# Side-chain changes in a minibinder against a peptidase S24-like protein

The starting design is a 73-residue minibinder modelled against a peptidase S24-like protein from Bacilli, with its second and third strands paired to the target's backbone.

Target sequence: MELSKYVGSKIRELRESRGMDQDTLASKLKTTRVTISRYETGARKANQDVLFQLADIFKVSINYFFPTPQNLIPVTKTIKIPLLGTIACGDPILAEENIESYVDEPTEDLPSGKLFYLKAKGNSMKPTIPNGSKVLIRLQSDVEDSEIAAVLMTEDNEATLKRIKRVNGTMFLMPENPDFDPIIADKNNPARILGKAIRYTSDL

Starting binder: GDAELQRRLRRLAESVFRNLIPGDVVTFVIENPKGEQWLLPVKSAQEMFESALEAKRMGNKFKVMVTLARLIN

Folding the sequences together gives this model.
């Protein structure tokens, strides 16, 4: 089916589903009934401005009018990935007492290795990782410079997210938010790398 | 209302894409009322805004998933 005829058929479908005649739609678009008839048959192409006006009039997505390519990928397989809460045991970090819940994670493009989630608390990784995001971590004992890591502050068993920077063997735990100060990982701030941040997920 | 929802979604989409670096990937996880899920790759703030608005109008839930390219290199 030609695109203009497809679009026209969707316009007619909406108009008729609302019990609206062509004169009424023409009035709403500030055009003529003949023009509406030509849009509906595909004899005249409705341009982008007209389609946005129709979407607003009928309270539908602009996508309603197009044979949108099917780019939705069904999630058919998930795995359960632990979400850590309060850390009672720093080693092993995946101890049952540390696990608050499980996240069903699509298996598409998951990294290998042991995986867990942390919840980003506060604004130190803003704007890169928003407060409240769930961050997927691959368990590993080290990360490269400029990678974002999950770090356990070992004195109080607080897990945090920081970008790692090393200068002359000194490891700096860098916030992404310039309103926060870097932390030097040393005897005053003992810290252990838990793993590498792979991605984050935010609810809207 | 609807105007406020659109403003929030546009602001969020612009914020997400403003902070991306080359190679970062943005994917929606869309969930219908039955709990079935789909992945939708998005390539721009406008595409994200339109997709999020459509999902909300259809009664679907969605989450934004950002895979960080800098962590791969």
């Amino acid at each position: 089916m030609e695109l203009s005829k497809y679009v026209g058929s969707k316009i007619r479908e909406l108009r008729e589903s609302r019990g609206m005649d062509q004169d009424t739609l023409a009035s709403k678009l500030k055009t003529t009934r003949v023009t509406i008839s030509r849009y509906e048959t595909g004899a005249r192409k409705a341009n982008q401005d007209v389609l946005f006006q129709l979407a607003d009039i009928f309270k539908v997505s602009i996508n309603y009018f197009f044979p949108t390519p099917q780019n939705l990928i069904p999630v058919t397989k998930t795995i359960k990935i632990p979400l850590l809460g309060t850390i009672a045991c720093g080693d092993p970090i995946l101890a049952e007492e540390n696990i608050e819940s499980y996240v069903d994670e699509p298996t598409e493009d998951l990294p290998s290795g042991k995986l867990f989630y942390l919840k980003a608390k506060g604004n130190s990784m803003k704007p890169t990782i928003p407060n409240g995001s769930k961050v997927l971590i691959r368990l590993q004992s080290d990360v490269e410079d400029s990678e974002i890591a999950a770090v356990l502050m070992t004195e109080d068993n607080e897990a945090t997210l920081k970008r790692i920077k090393r200068v002359n063997g000194t490891m700096f735990l860098m916030p992404e938010n310039p309103d926060f100060d870097p932390i030097i990982a040393d005897k005053n701030n003992p810290a252990r790398i838990l793993g590498k941040a792979i991605r984050y997920t935010s609810d809207l | 209302g609807d105007a406020e929802l659109q403003r929030r979604l546009r602001r969020l989409a612009e914020s997400v894409f403003r902070n991306l670096i080359p190679g970062d990937v943005v994917t929606f996880v869309i969930e219908n009322p039955k709990g079935e899920q789909w992945l939708l790759p998005v390539k721009s703030a406008q595409e994200m805004f339109e997709s999020a608005l459509e999902a909300k109008r259809m009664g679907n839930k969605f989450k934004v998933m950002v895979t960080l390219a800098r962590l791969i290199n």

In the binder's third strand, V64, V66 and L68 form backbone hydrogen bonds with target S202, Y200 and I198. In its second, Q37 and L39 pair with target V75 and I73. Binder L12 and F62 rest against the target's terminal L204, while binder L71 lies against target E147, I148, A197 and I198. All structures and outcomes here are computed, not measured in the laboratory.

## Round 1. I30F/L71I

Following I30F/L71I, predicted binding is essentially unaltered, and the start remains the running best. Binder F30 makes no lasting target contact. I71 keeps target I198 but gives up leucine's other contacts, suggesting that this loop packing contributes little.

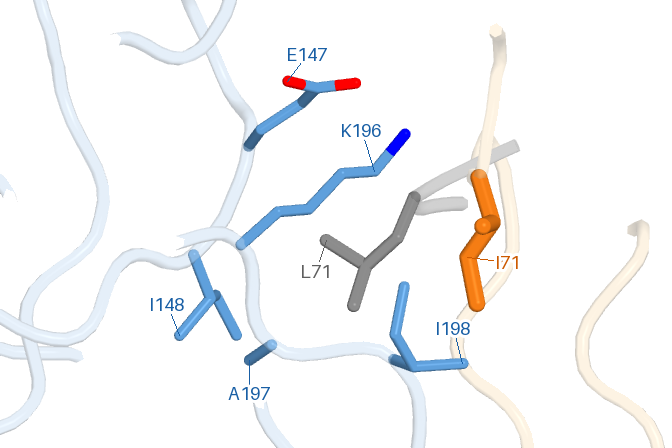
L71I beside target E147, I148 and K196 to I198, with the old side chain gray, the new orange and target residues blue. These views use one predicted model apiece and draw its polar contacts as dashes; some don't hold up in repeat predictions, and the text doesn't count them.

## Round 2. D24W/L71E

Computed affinity following D24W/L71E turns out far higher, and both changes are carried forward. In the binder's first strand, D24 has no stable partner, whereas W24 lies across target A197, I198, R199 and Y200. Binder E71 forms salt bridges with target R138 and K196 while still touching I198.

A broad ring plausibly suits this largely nonpolar stretch, and a carboxylate the basic patch beside it. The changes arrive together and the binder repositions, so neither takes sole credit.

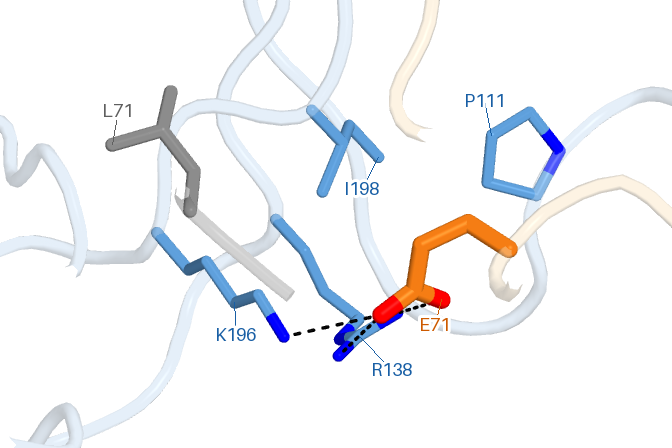
L71E near target P111, R138, K196 and I198, with the old binder superposed on the new pose.

## Round 3. F62V

In silico, the F62V variant's affinity improves over the running best, and the change is kept. Both residues contact target L204 from the third strand, but valine adds a backbone hydrogen bond to it. Binder F28 and K56 also engage L204, while contacts with target Q48 and F52 disappear. The smaller, β-branched residue may extend the strand pairing and let the target's terminus settle closer.

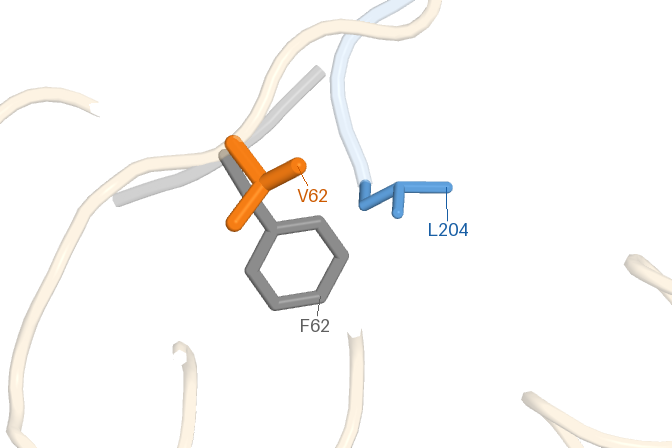
F62V beside target L204.

## Round 4. K63N/V66Y

Per the model, K63N/V66Y probably impairs recognition of the target, and the pair is dropped. Binder residue 63 only grazes target S202 and D203 in either form, and Y66 preserves valine's backbone bond and packing with target Y200. Binder I72 loses target P111, but the contacts offer no clear explanation.

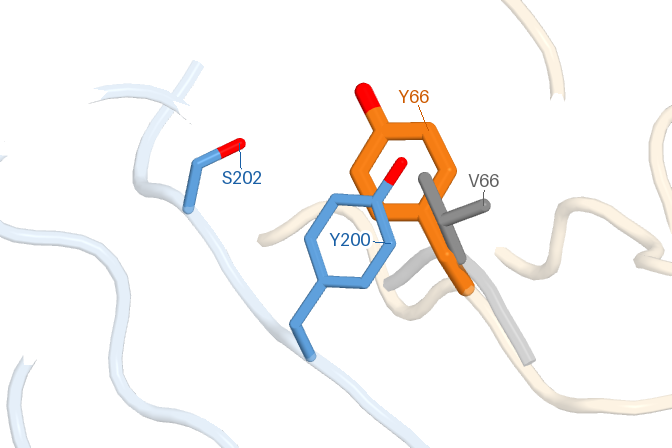
V66Y beside target Y200 and S202.

## Round 5. F28L/I72L

Following F28L/I72L, modelled binding is about the same, and neither change is kept. Binder L28 scarcely reaches target L204, and loop residue L72 retains target D109 but not P111. Binder M48 meets L204 as L12 leaves it, so neighbouring side chains may compensate for the missing ring.

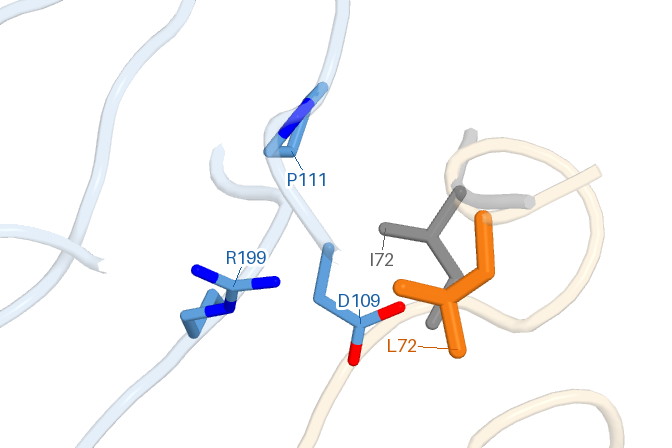
I72L near target D109, P111 and R199.

## Round 6. L12F/E71D

Predicted affinity following L12F/E71D turns out lower, so the running best stands. In the binder's first helix, F12 touches target L204 as leucine does. D71 keeps the salt bridge to target K196 but loses R138 and I198, and binder R70 loses its bridge to target E147. Aspartate may be too short to span the basic patch, although F12 could share the blame.

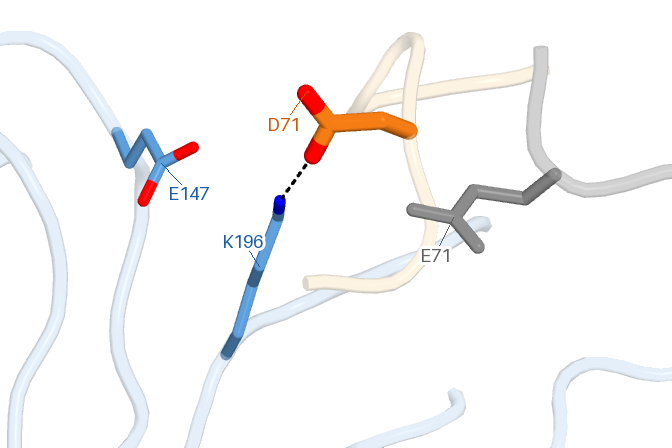
E71D near target E147 and K196, with the old binder superposed on the new pose.

## Round 7. V29L/L68D

In silico, the V29L/L68D variant's affinity rises above the running best, and both changes are adopted. In the first strand, L29 reaches target P106, where valine has no stable contact. In the third, D68 preserves the backbone bond to target I198 and adds a salt bridge with K196. The longer nonpolar side chain, the complementary charge or both could account for the gain.

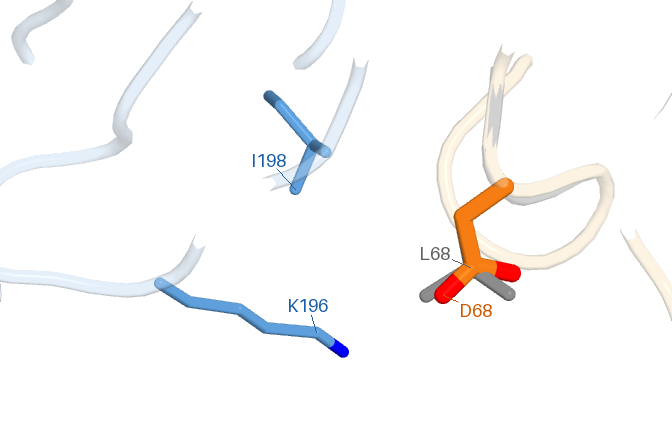
L68D beside target K196 and I198.

## Round 8. L29Q/I72R

Per the model, L29Q/I72R probably leaves recognition intact, and the running best is retained. Binder Q29 still meets target P106, so that contact apparently tolerates a polar residue. R72 rests against target D109 as isoleucine does, forming no salt bridge despite their opposite charges.

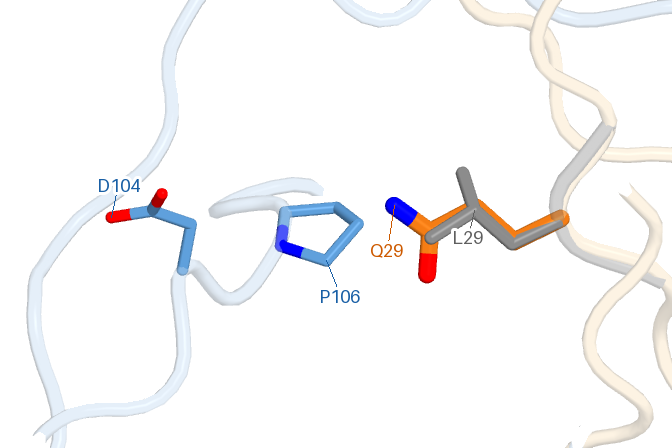
L29Q near target D104 and P106, with the old binder superposed on the new pose.

## Round 9. V64F

Following V64F, expected binding is little altered, and valine stays. The ring adds packing against target Y200 and L204 while the backbone bond to S202 persists. Binder W24 loses Y200, however, so the larger residue may merely trade one contact for another.

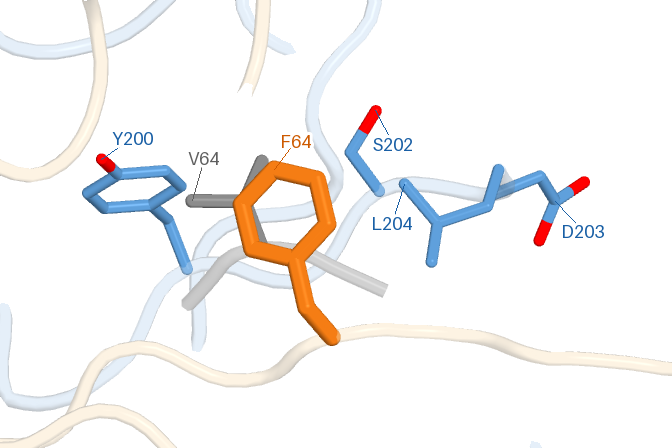
V64F among target Y200, S202, D203 and L204.

## Round 10. K63Q

Modelled affinity following K63Q turns out roughly unchanged, and lysine stays. Glutamine maintains contact with target T201 and adds a hydrogen bond to D203. That bond may do little more than replace bonds to water.

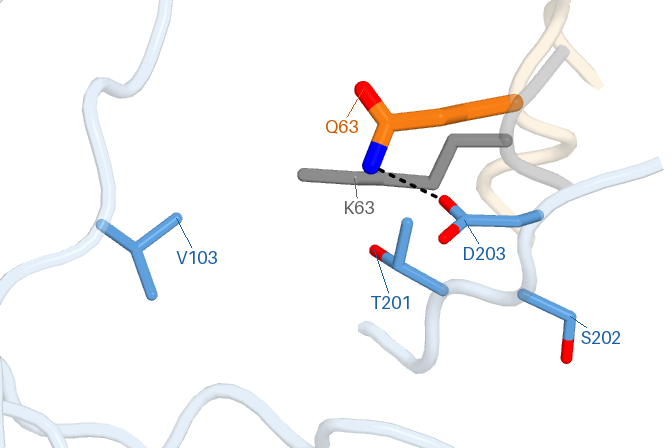
K63Q near target V103, T201, S202 and D203.

## Round 11. W24Y/M65Q

In silico, the W24Y/M65Q variant's affinity declines relative to the running best, and it is set aside. Binder Y24 touches only target Y200, giving up A197, I198 and R199, whereas Q65 keeps methionine's contacts with target R199 and T201. The smaller ring is the likelier cause, though its effect is not isolated.

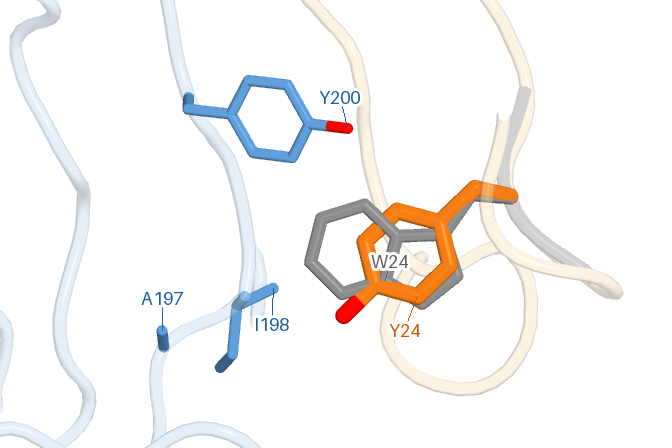
W24Y near target A197, I198 and Y200, with the old binder superposed on the new pose.

## Round 12. Q37L/V64A

Per the model, Q37L/V64A probably impairs recognition severely, and both changes are discarded. Binder L37 retains glutamine's backbone bond and packing with target V75. A64 still pairs with target S202 but packs against L204 instead, which binder L12 releases. Alanine's small size and weaker strand preference may loosen the third strand, but the contacts do not explain so large a loss or exclude a role for L37.

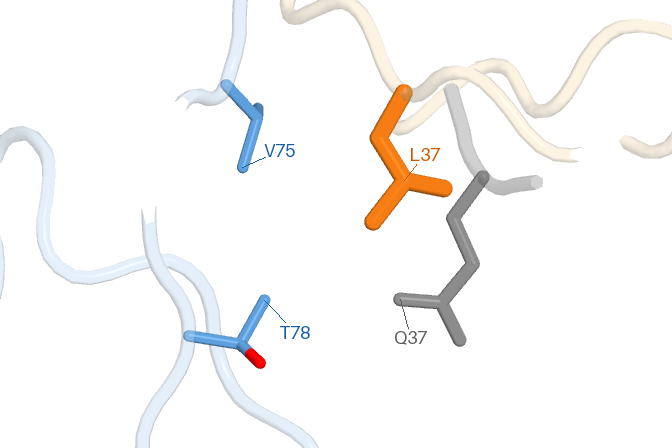
Q37L beside target V75 and T78.

## Round 13. V64R/E71W

Following V64R/E71W, predicted binding is greatly reduced, and the variant is rejected. Binder W71 lies against target R138, K196 and I198 but cannot form glutamate's salt bridges. R64 keeps valine's contacts with target S202 while bringing charge to a site near nonpolar side chains. Either change could be costly.

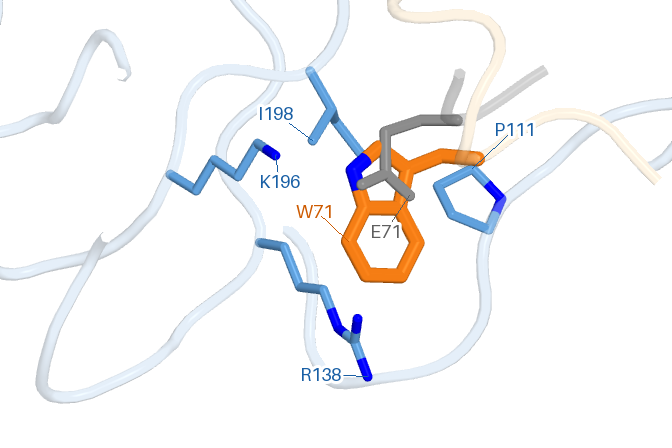
E71W among target P111, R138, K196 and I198.

## Round 14. N73M

Computed affinity following N73M turns out much the same, so asparagine remains. This last binder residue only brushes target D109 and L110, and methionine finds no lasting partner, consistent with a peripheral position.

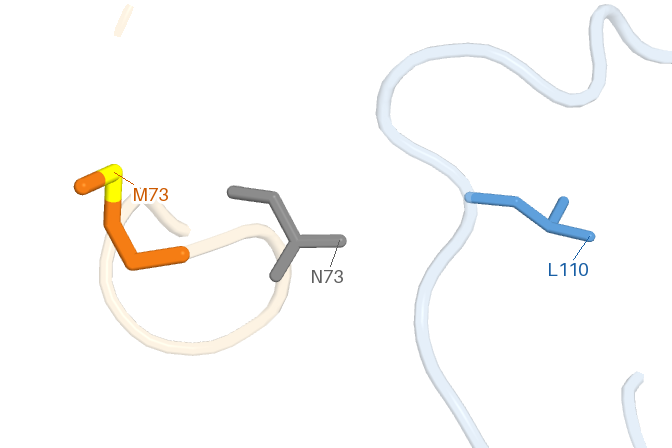
N73M near target L110.

## Round 15. L40S

In silico, the L40S variant's affinity is on par with the running best, which is retained. Leucine in the second strand contacts target N71 and L72, whereas serine hardly reaches L72. This packing against a target loop appears dispensable.

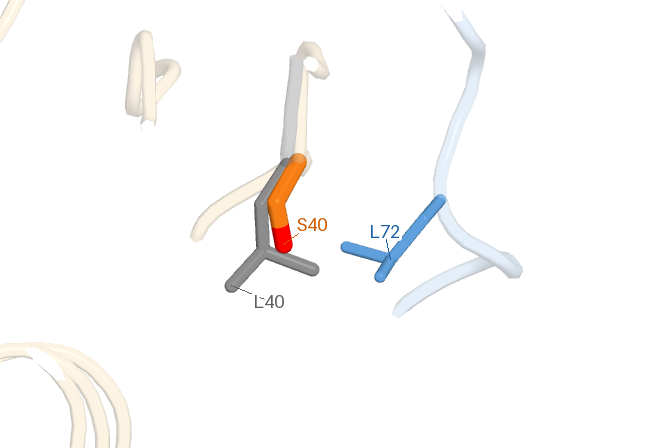
L40S beside target L72, with the old binder superposed on the new pose.

## Round 16. N73D

Per the model, N73D probably leaves recognition intact, and it is not adopted. The binder shifts, and asparagine's glancing contacts give way to no stable contact. Added negative charge seems to offer little without a basic partner.

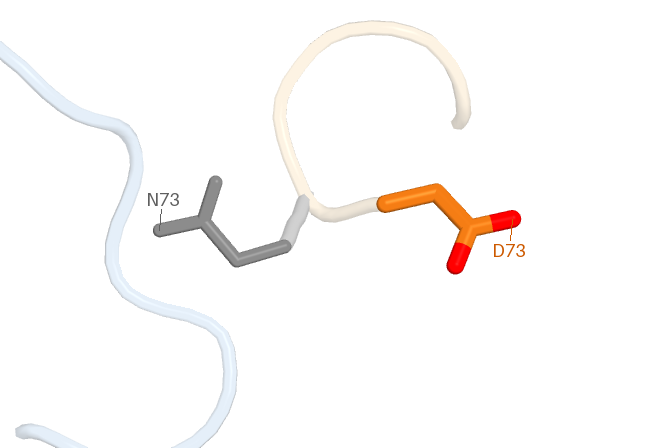
N73D, with the old binder superposed on the new pose and no target residue near enough to draw.

## Round 17. W24N

Following W24N, modelled binding is reduced, and tryptophan stays. Its packing across target A197 to Y200 dwindles to a marginal contact with Y200. The pose also changes, bringing binder E71 near the like-charged target E147. Made alone, this change supports the inference that the large ring matters in its own right.

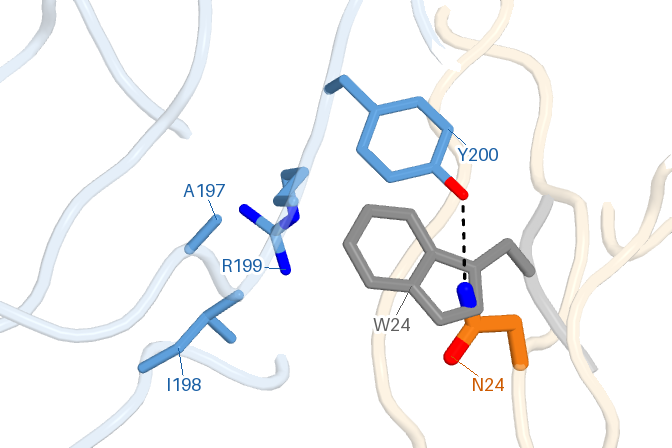
W24N beside target A197, I198, R199 and Y200.

## The best design and what the target favors

The best design overall comes from round 7 and carries D24W/V29L/F62V/L68D/L71E. It ranks far above the start in predicted binding, and its interface is modelled with confidence.

Final binder: GDAELQRRLRRLAESVFRNLIPGWVVTFLIENPKGEQWLLPVKSAQEMFESALEAKRMGNKVKVMVTDAREIN

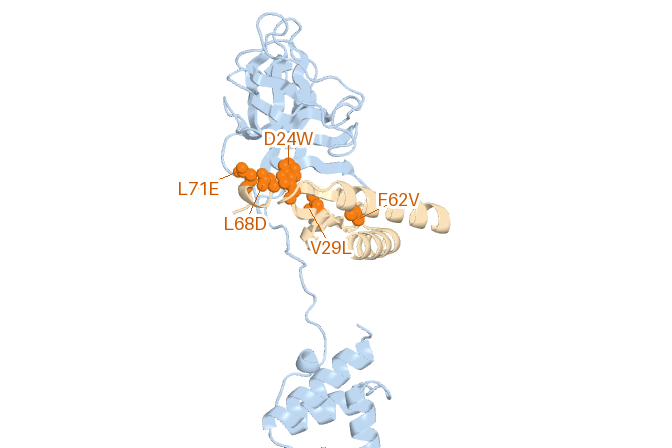
The final complex, with the target pale blue, the binder pale orange and side chains that differ from the start as orange spheres.

The predictions favor a binder whose third strand pairs with target I198 to L204 through positions 62, 64, 66 and 68, while positions 37 and 39 pair with target V75 and I73. On this framework, the clearest preferences are tryptophan at binder position 24, covering target A197 to Y200, and valine over phenylalanine at 62. Paired changes also support glutamate at 71, long enough to reach target R138 and K196, and aspartate at 68 together with a residue at 29 that reaches target P106. Binder position 64 accepts valine or phenylalanine.

The predictions argue against shrinking binder W24. Less certainly, because each comes with a second change, they disfavor aspartate or tryptophan at 71, alanine or arginine at 64, and tyrosine at 66. Serine at 40, glutamine at 63 and methionine or aspartate at 73 make little predicted difference.